# Fitting an antibody to an anti-sigma factor antagonist

The surface this antibody Fv covers on its target, an anti-sigma factor antagonist, is a patch of helices and loops where hydrophobic side chains lie among polar and charged ones.

Target sequence: MIEFESRTTDEGVAVVRPAGRLNMVAAPRLRELLRDVVDGGTTCVVVDLSATDFIDSSGLGALIAGLKAARQAGGDLRIAQPTEQVETVLALTNLNRVLRTHDSVDAAFDGR

Starting design: VH: QVQLQESGPGLVKPSQTLSLTCSFSGFSLSDPGVYVGWIRQPSGKGLEWLAYINWDDDKYYNPSLKSRLTISKDTSKNQVSLKITSVTAADTAVYFCARRDVINFDYWGQGTLVTVSS VL: DIQMTQSTSSLSASVGDRVTITCRASQRAKGFVAWYQQKPGKAVKLLIYYASNLFSGVPSRFSGSGSGTDYTLTISSLQQEDFATYFCQQVYVYPLTFGQGTKLEIK

Predicted starting complex, target first:
């Protein structure tokens, strides 16, 4: 069962950290969480994938939906610390053009 | 509900151009990560991937056939088209279109038979 | 290019049997292997993706395993509706390539 950790930094950035597999079971929960964060007024979102050891189309769909919601609200959604499997999926699908990745959570919004 | 349907000429003479159209519903090629592609199957044989095109208009072709293939899309009509030039009897097959959602072909059409015969 | 080889072209089995279909990649596919079911006159159905993940709506009697070069599809208790041809596919490097297919016939 996947677990989600969520916090908001002093700079107003939401950090969401899925721990486990982002698959068809987990994707609806992630999609809802990302929507709730944005609707609650926090429009700069980092998804920390350091504990995500698997992602498929369902998980990527949730991330893209969150990205669309954040951008419609004037912010952005960015990825931090993807594992090798996640990086490979993003590269094979050219989704690394859309979901920008960063080496750390703290650096994801440094240049805004 | 995702659906795809192929249409094609049925019979094509050698050396002519084979044109195929995939019409789909239940998704959009404007969504990031979405591809539509073509796979063929000669009678009693395996599946051969031909080409796919994505939401960003990137086109990918099987290298063994690349010089003869052209894939295109019309996002507003929910259509993807494939042309194969200079056909021979080796191009006789059932042609499928399929959605690739991220990395897998998760929904396929029922296929359309194309016969190349003089 | 990565070639996918299904060494068995056809199998016969009875309802209730456990069936295993194998697929070998010529190079490591790193788990980027999918399995499909094809029945005559019907759309091909995705069963398994990334070697072992069950696609939505697929019965739990289907499972997949493997890493590196050796991959398997297992049907734990064969049902009458499971007669079909089964294909593996690698989705790791272009060109995307399929195995030759294994036809499963039910007695």
């Amino acid at each position: 069962m996947i677990e989600f950790e969520s916090r908001t930094t002093d700079e107003g950035v939401a950090v969401v950290r899925p721990a486990g597999r982002l698959n068809m079971v987990a994707a609806p929960r992630l999609r809802e969480l990302l929507r709730d964060v944005v609707d609650g007024g926090t429009t700069c979102v980092v998804v920390d994938l350091s504990a995500t050891d698997f992602i498929d189309s369902s998980g990527l769909g949730a991330l893209i939906a969150g990205l669309k919601a954040a951008r419609q609200a004037g912010g952005d959604l960015r990825i931090a610390q993807p594992t090798e499997q996640v990086e490979t999926v993003l590269a094979l699908t050219n989704l690394n053009r859309v979901l920008r990745t960063h080496d750390s959570v703290d650096a994801a919004f440094d240049g805004r | 509900q995702v659906q795809l349907q192929e249409s094609g000429p049925g019979l094509v003479k050698p050396s002519q151009t084979l044109s195929l159209t995939c019409s789909f519903s239940g998704f959009s090629l404007s969504d990031p990560g979405v591809y539509v592609g073509w796979i063929r199957q000669p009678s009693g044989k395996g599946l051969e991937w031909l080409a796919y095109i994505n939401w960003d208009d990137d086109k990918y072709y099987n290298p063994s056939l690349k010089s003869r293939l052209t894939i295109s899309k019309d996002t507003s009509k929910n259509q993807v088209s494939l042309k194969i030039t200079s056909v021979t009897a080796a191009d006789t097959a059932v042609y499928f279109c399929a959605r690739r959602d991220v990395i897998n072909f998760d929904y396929w059409g029922q296929g359309t038979l194309v016969t190349v015969s003089s | 290019d990565i070639q996918m080889t299904q060494s068995t072209s056809s199998l016969s089995a009875s309802v209730g049997d456990r069936v295993t279909i194998t697929c070998r990649a010529s190079q490591r596919a790193k788990g980027f292997v999918a399995w499909y079911q094809q029945k005559p006159g019907k759309a091909v159905k995705l069963l398994i993706y990334y070697a072992s993940n069950l696609f939505s709506g697929v019965p739990s009697r289907f499972s997949g395993s493997g890493s590196g070069t050796d991959y398997t599809l297992t049907i734990s208790s064969l049902q009458q509706e499971d007669f079909a041809t089964y294909f593996c596919q690698q989705v790791y490097v272009y060109p995307l390539t399929f195995g030759q297919g294994t036809k499963l016939e039910i007695k």

Every structure and binding outcome here is computed, not measured. Binder residues carry VH or VL, and numbering runs sequentially along each chain. The starting design is the current lead until a variant beats it.

## Trial 1

Does VL Y50->P compromise binding relative to the current lead? Yes, it is predicted to. This CDR-L2 tyrosine rests against target F54 and Q85, and with proline the binder cannot be placed reliably. Proline removes the aromatic ring and may also distort the loop.

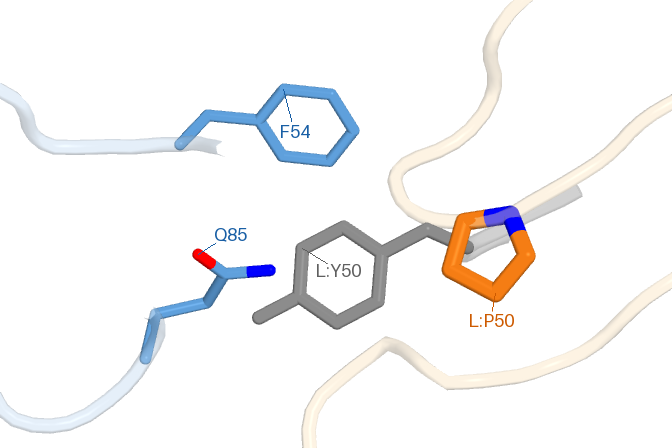
VL Y50->P beside target F54 and Q85, with the old side chain gray, the new one orange and target residues blue. In every panel, a dashed line is a polar contact in that particular model; the description keeps to bonds found in a majority of the models.

## Trial 2

Does VH D58->R + VL Y49->K reduce affinity for the target? Yes, predicted affinity seems to decrease. VH D58 in CDR-H2 hydrogen-bonds to target N94 and forms a salt bridge with R97, while framework VL Y49 hydrogen-bonds to target D56. No dependable complex emerges. Arginine may repel target R97, but either edit could be responsible.

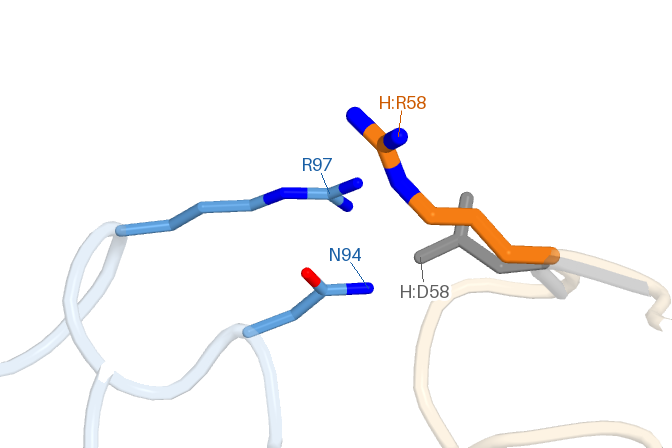
VH D58->R beside target N94 and R97.

## Trial 3

Should we expect VH D101->S + VL F32->Y to leave binding intact, or change it? Leave it intact, the prediction says. In CDR-H3, serine only grazes target S57, where aspartate packs. In CDR-L1, tyrosine keeps target T88 and L92 but loses V89. VH I103 gains packing against target L92, perhaps offsetting these losses.

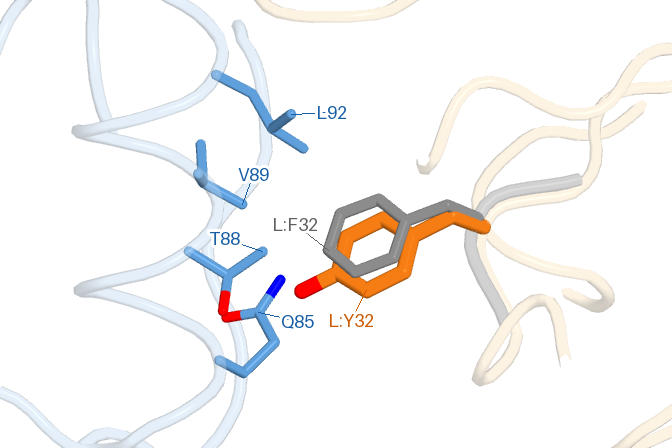
VL F32->Y beside target Q85, T88, V89 and L92.

## Trial 4

How does VH Y60->F alter recognition of the target? Predicted recognition worsens. This CDR-H2 tyrosine hydrogen-bonds to target N94, and with phenylalanine the binder's placement becomes uncertain. Only a hydroxyl is removed, which suggests that its hydrogen bond matters.

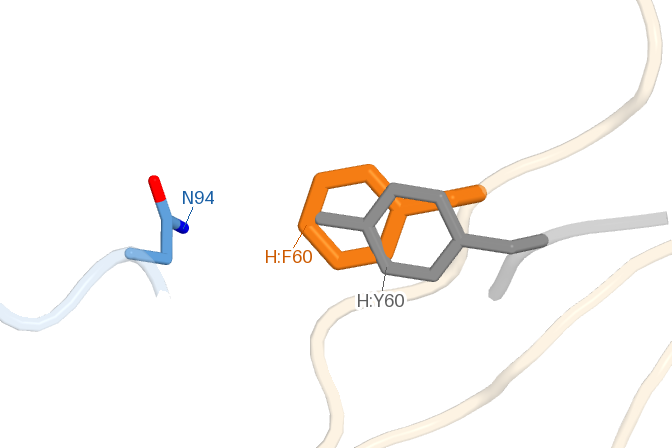
VH Y60->F beside target N94.

## Trial 5

Is VL N53->S + VL Y94->K favourable or unfavourable for binding? Neither; it looks neutral as modelled. VL N53 in CDR-L2 hydrogen-bonds to target R21 and lies against F54, whereas serine just brushes F54. In CDR-L3, lysine gives up tyrosine's faint touch on target L92. These contacts appear dispensable, though neither edit is kept.

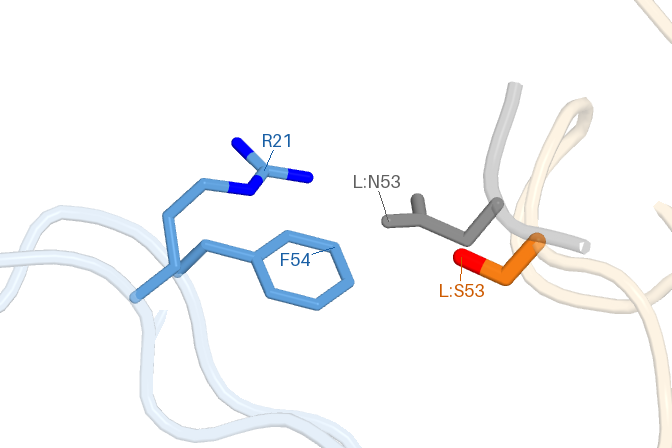
VL N53->S beside target R21 and F54.

## Trial 6

Would VH P32->Y + VH W55->M help or hurt the interaction? Neither, really, in the prediction. In CDR-H1, tyrosine extends proline's contact with target I64 to K68 and L95. In CDR-H2, methionine loses tryptophan's hold on target N94 and L95. Among other shifts, VH D101 gains a hydrogen bond to target S57 and VL Y49 releases target D56. Gains and losses may cancel.

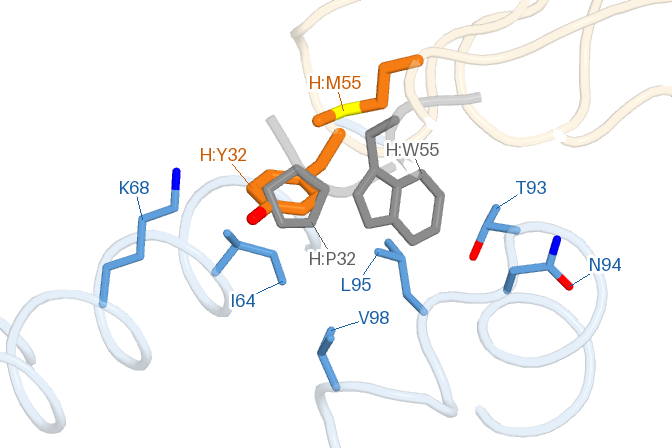
VH P32->Y + VH W55->M beside target I64, K68, N94 and L95.

## Trial 7

Does VH D58->E + VH R100->N compromise binding? Yes, computed binding suffers. VH D58 engages target N94 and R97, and VH R100 in CDR-H3 hydrogen-bonds to the backbone of target L92. The variant has no trustworthy placement. Both edits change side-chain reach, so either could spoil a polar contact.

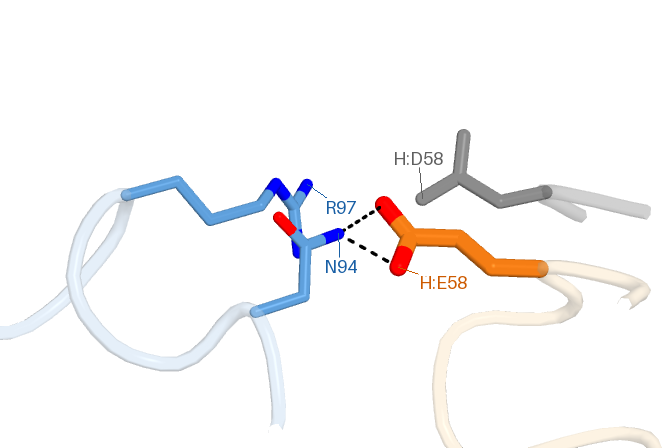
VH D58->E beside target N94 and R97.

## Trial 8

Does VH W55->M + VL Y94->W reduce affinity? Yes, modelled affinity seems to fall. The original residues cover target N94 and L95 and skim L92, respectively, and the new complex is too uncertain to read. Methionine may need the compensation it seems to get in trial 6, or the larger CDR-L3 ring may fit poorly.

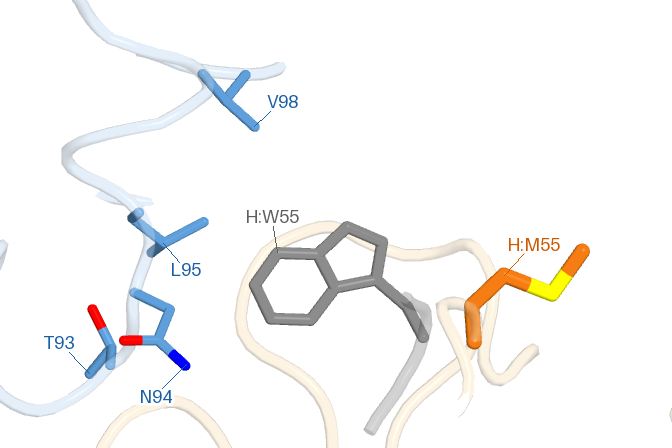
VH W55->M beside target T93, N94, L95 and V98.

## Trial 9

Should we expect VH D31->E + VL K30->F to preserve binding, or change it? Change it, for the worse, according to the prediction. VH D31 in CDR-H1 forms a salt bridge with target K68, and VL K30 in CDR-L1 lightly touches target E84. Disturbed charge pairing is plausible, but there is no reliable new structure to show it.

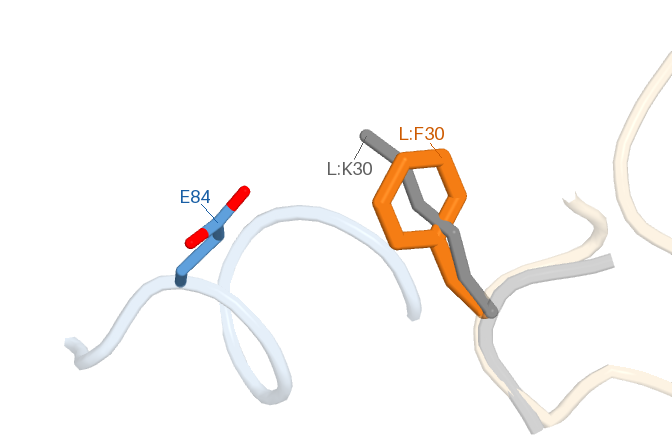
VL K30->F beside target E84.

## Trial 10

How does VH R100->N alone alter recognition? Modelled recognition worsens. The binder finds no convincing position, possibly because asparagine is too short to make arginine's hydrogen bond to the backbone of target L92. This edit could also account for trial 7.

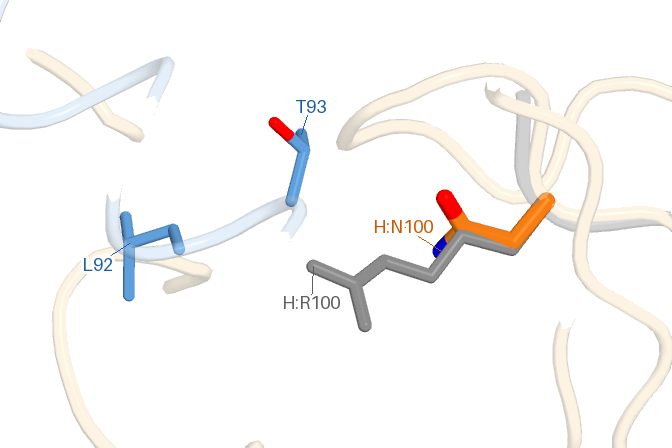
VH R100->N beside target L92 and T93.

## Trial 11

Is VH I103->L + VL N53->S favourable or unfavourable for binding? Favourable, as predicted, and both edits enter the current lead. In CDR-H3, isoleucine hardly reaches target T93, whereas leucine settles against L92. VL S53 loses asparagine's hydrogen bond to target R21 and most contact with F54. Better hydrophobic fit is a plausible reason, although neither edit is tested alone.

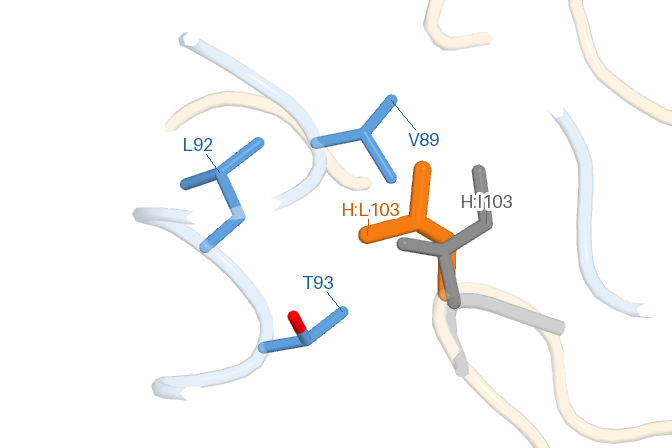
VH I103->L beside target V89, L92 and T93.

## Trial 12

Would VH P32->D + VH L103->V help or hurt? Hurt, in the computed interaction. Where proline now only brushes target I64 and L95, aspartate meets I64 and forms a salt bridge with K68. Valine, like leucine, touches target L92. These contacts do not explain the decline.

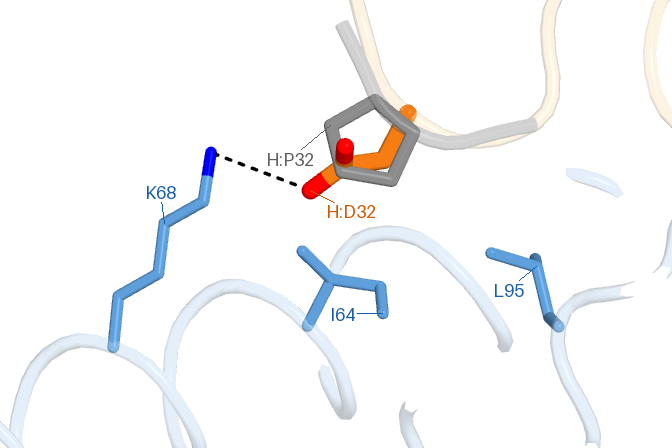
VH P32->D beside target I64, K68 and L95.

## Trial 13

Does VH W55->S compromise binding relative to the current lead? Yes, predicted binding weakens. Tryptophan covers target N94 and L95, while serine makes no lasting contact. A new hydrogen bond from VL S53 to target R21 apparently cannot replace that broad ring.

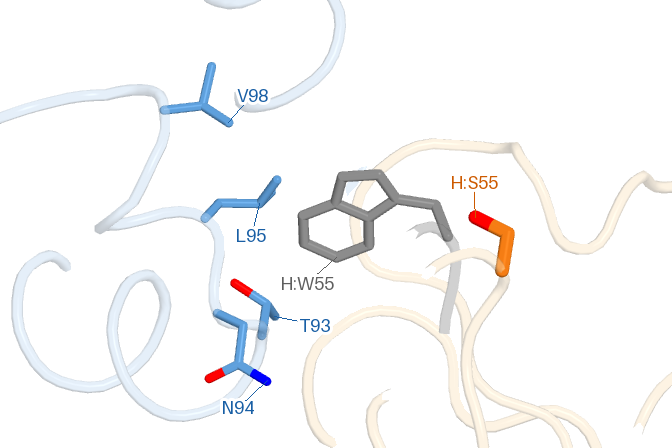
VH W55->S beside target T93, N94, L95 and V98.

## Trial 14

Does VH R100->K + VL Y92->T reduce affinity? Yes, predicted affinity seems to drop sharply. VH R100 bonds to the backbone of target L92, and VL Y92 in CDR-L3 leans on target T88. The variant yields no credible complex. Lysine keeps the charge but changes hydrogen-bond geometry, and threonine lacks the ring; either could be costly.

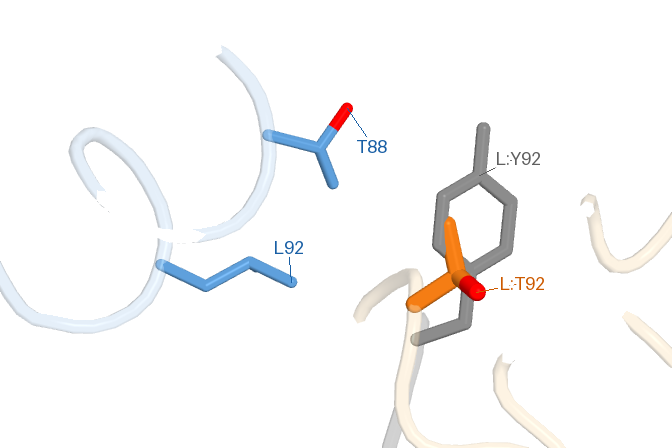
VL Y92->T beside target T88 and L92.

## Trial 15

Should we expect VH V102->A to leave binding intact, or change it? Change it, for the better, by prediction, so alanine joins the current lead. This CDR-H3 valine touches target S57, L60 and T93, while alanine keeps only S57. Lost contacts do not explain a gain, but a smaller residue may let the loop sit more comfortably.

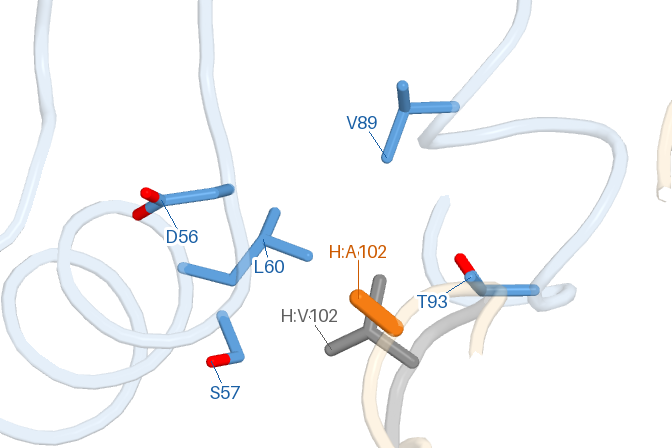
VH V102->A beside target S57, L60 and T93.

## Trial 16

How does VH D101->F + VL F55->E alter recognition? Predicted recognition improves greatly, and both edits are carried forward. In CDR-H3, aspartate scarcely meets target S57, whereas phenylalanine spreads across S57, L60 and I64. VL position 55 in CDR-L2 has no steady contact before or after. Among other shifts, VL Y92 gains target L92. An aromatic ring plausibly suits this largely hydrophobic helical patch, but the edits' effects cannot be separated.

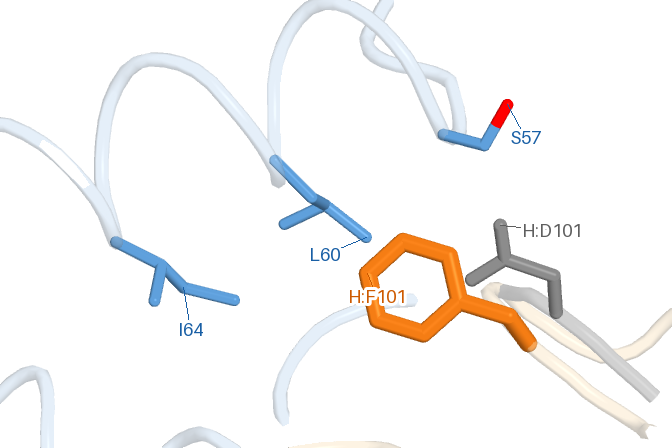
VH D101->F beside target S57, L60 and I64.

## Trial 17

Is VH W55->F favourable or unfavourable for binding? Strongly unfavourable, as modelled. Phenylalanine keeps tryptophan's contact with target N94 but misses L95, and VL Y92 loses target L92. New polar contacts elsewhere do not rescue it, suggesting that this site needs tryptophan's larger ring.

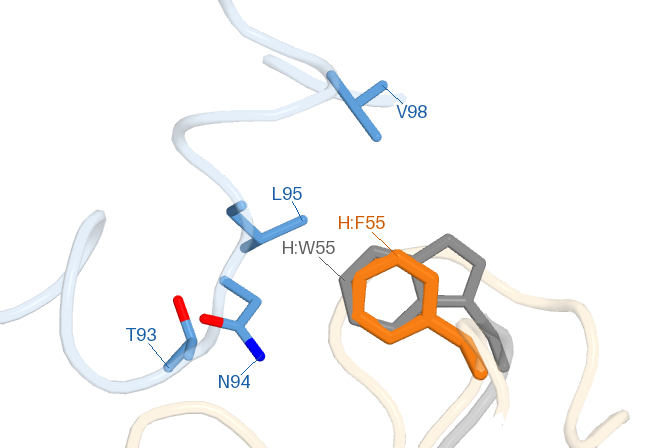
VH W55->F beside target T93, N94, L95 and V98.

## Trial 18

Would VH F101->L + VH L103->Y help or hurt the interaction? Hurt, and by a large predicted margin. VH L101 retains target S57 but loses L60 and I64. VH Y103 trades target L92 and T93 for V89 and a hydrogen bond to the backbone of I55. Lost packing at either CDR-H3 position may outweigh the new bonds.

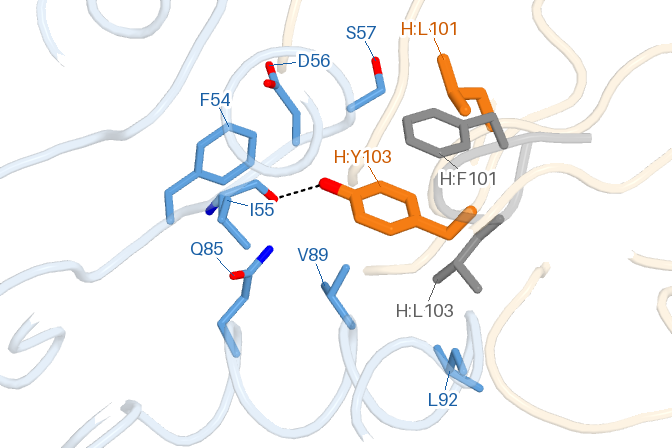
VH F101->L + VH L103->Y beside target I55, S57, V89 and L92.

## What this target wants

The best design comes from trial 16 and is predicted to bind far better than the start, with a confidently modelled interface. It carries VH D101->F + VH V102->A + VH I103->L + VL N53->S + VL F55->E.

Final design: VH: QVQLQESGPGLVKPSQTLSLTCSFSGFSLSDPGVYVGWIRQPSGKGLEWLAYINWDDDKYYNPSLKSRLTISKDTSKNQVSLKITSVTAADTAVYFCARRFALNFDYWGQGTLVTVSS VL: DIQMTQSTSSLSASVGDRVTITCRASQRAKGFVAWYQQKPGKAVKLLIYYASSLESGVPSRFSGSGSGTDYTLTISSLQQEDFATYFCQQVYVYPLTFGQGTKLEIK

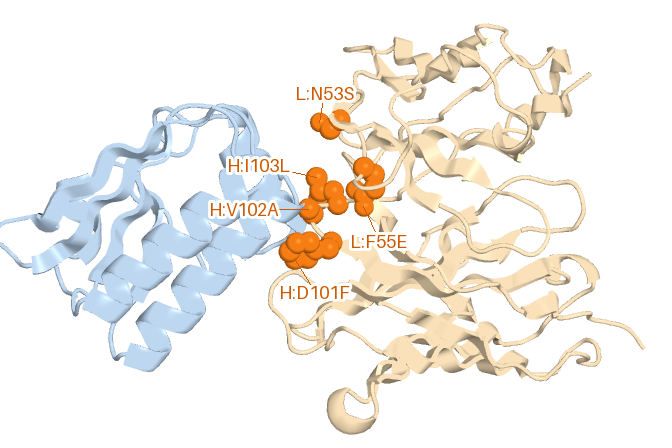
The whole final complex, with the target pale blue, the binder pale orange and side chains that differ from the start as orange spheres.

The predictions favour a hydrophobic CDR-H3 stretch: phenylalanine at VH 101 over target S57, L60 and I64, small alanine at VH 102, and leucine at VH 103 against target L92 and T93. Of these, only alanine's benefit is isolated.

In CDR-H2, they favour the large ring of VH W55 on target N94 and L95, and the hydroxyl of VH Y60 at target N94. Acidic VH D56 and VH D58 pair with target R97. Further aromatics complete the interface: VH Y35 at target T93, VL Y49 and VL Y50 around target D56, and VL F32 and VL Y92 along target T88, V89 and L92.

The predictions argue against shrinking VH W55, removing the hydroxyl of VH Y60, or putting proline at VL 50. Replacing VH R100 also fares poorly whenever tried, although its backbone bond is not seen in the final interface. Added polar contacts are no guarantee of better predicted binding, especially when hydrophobic packing is lost.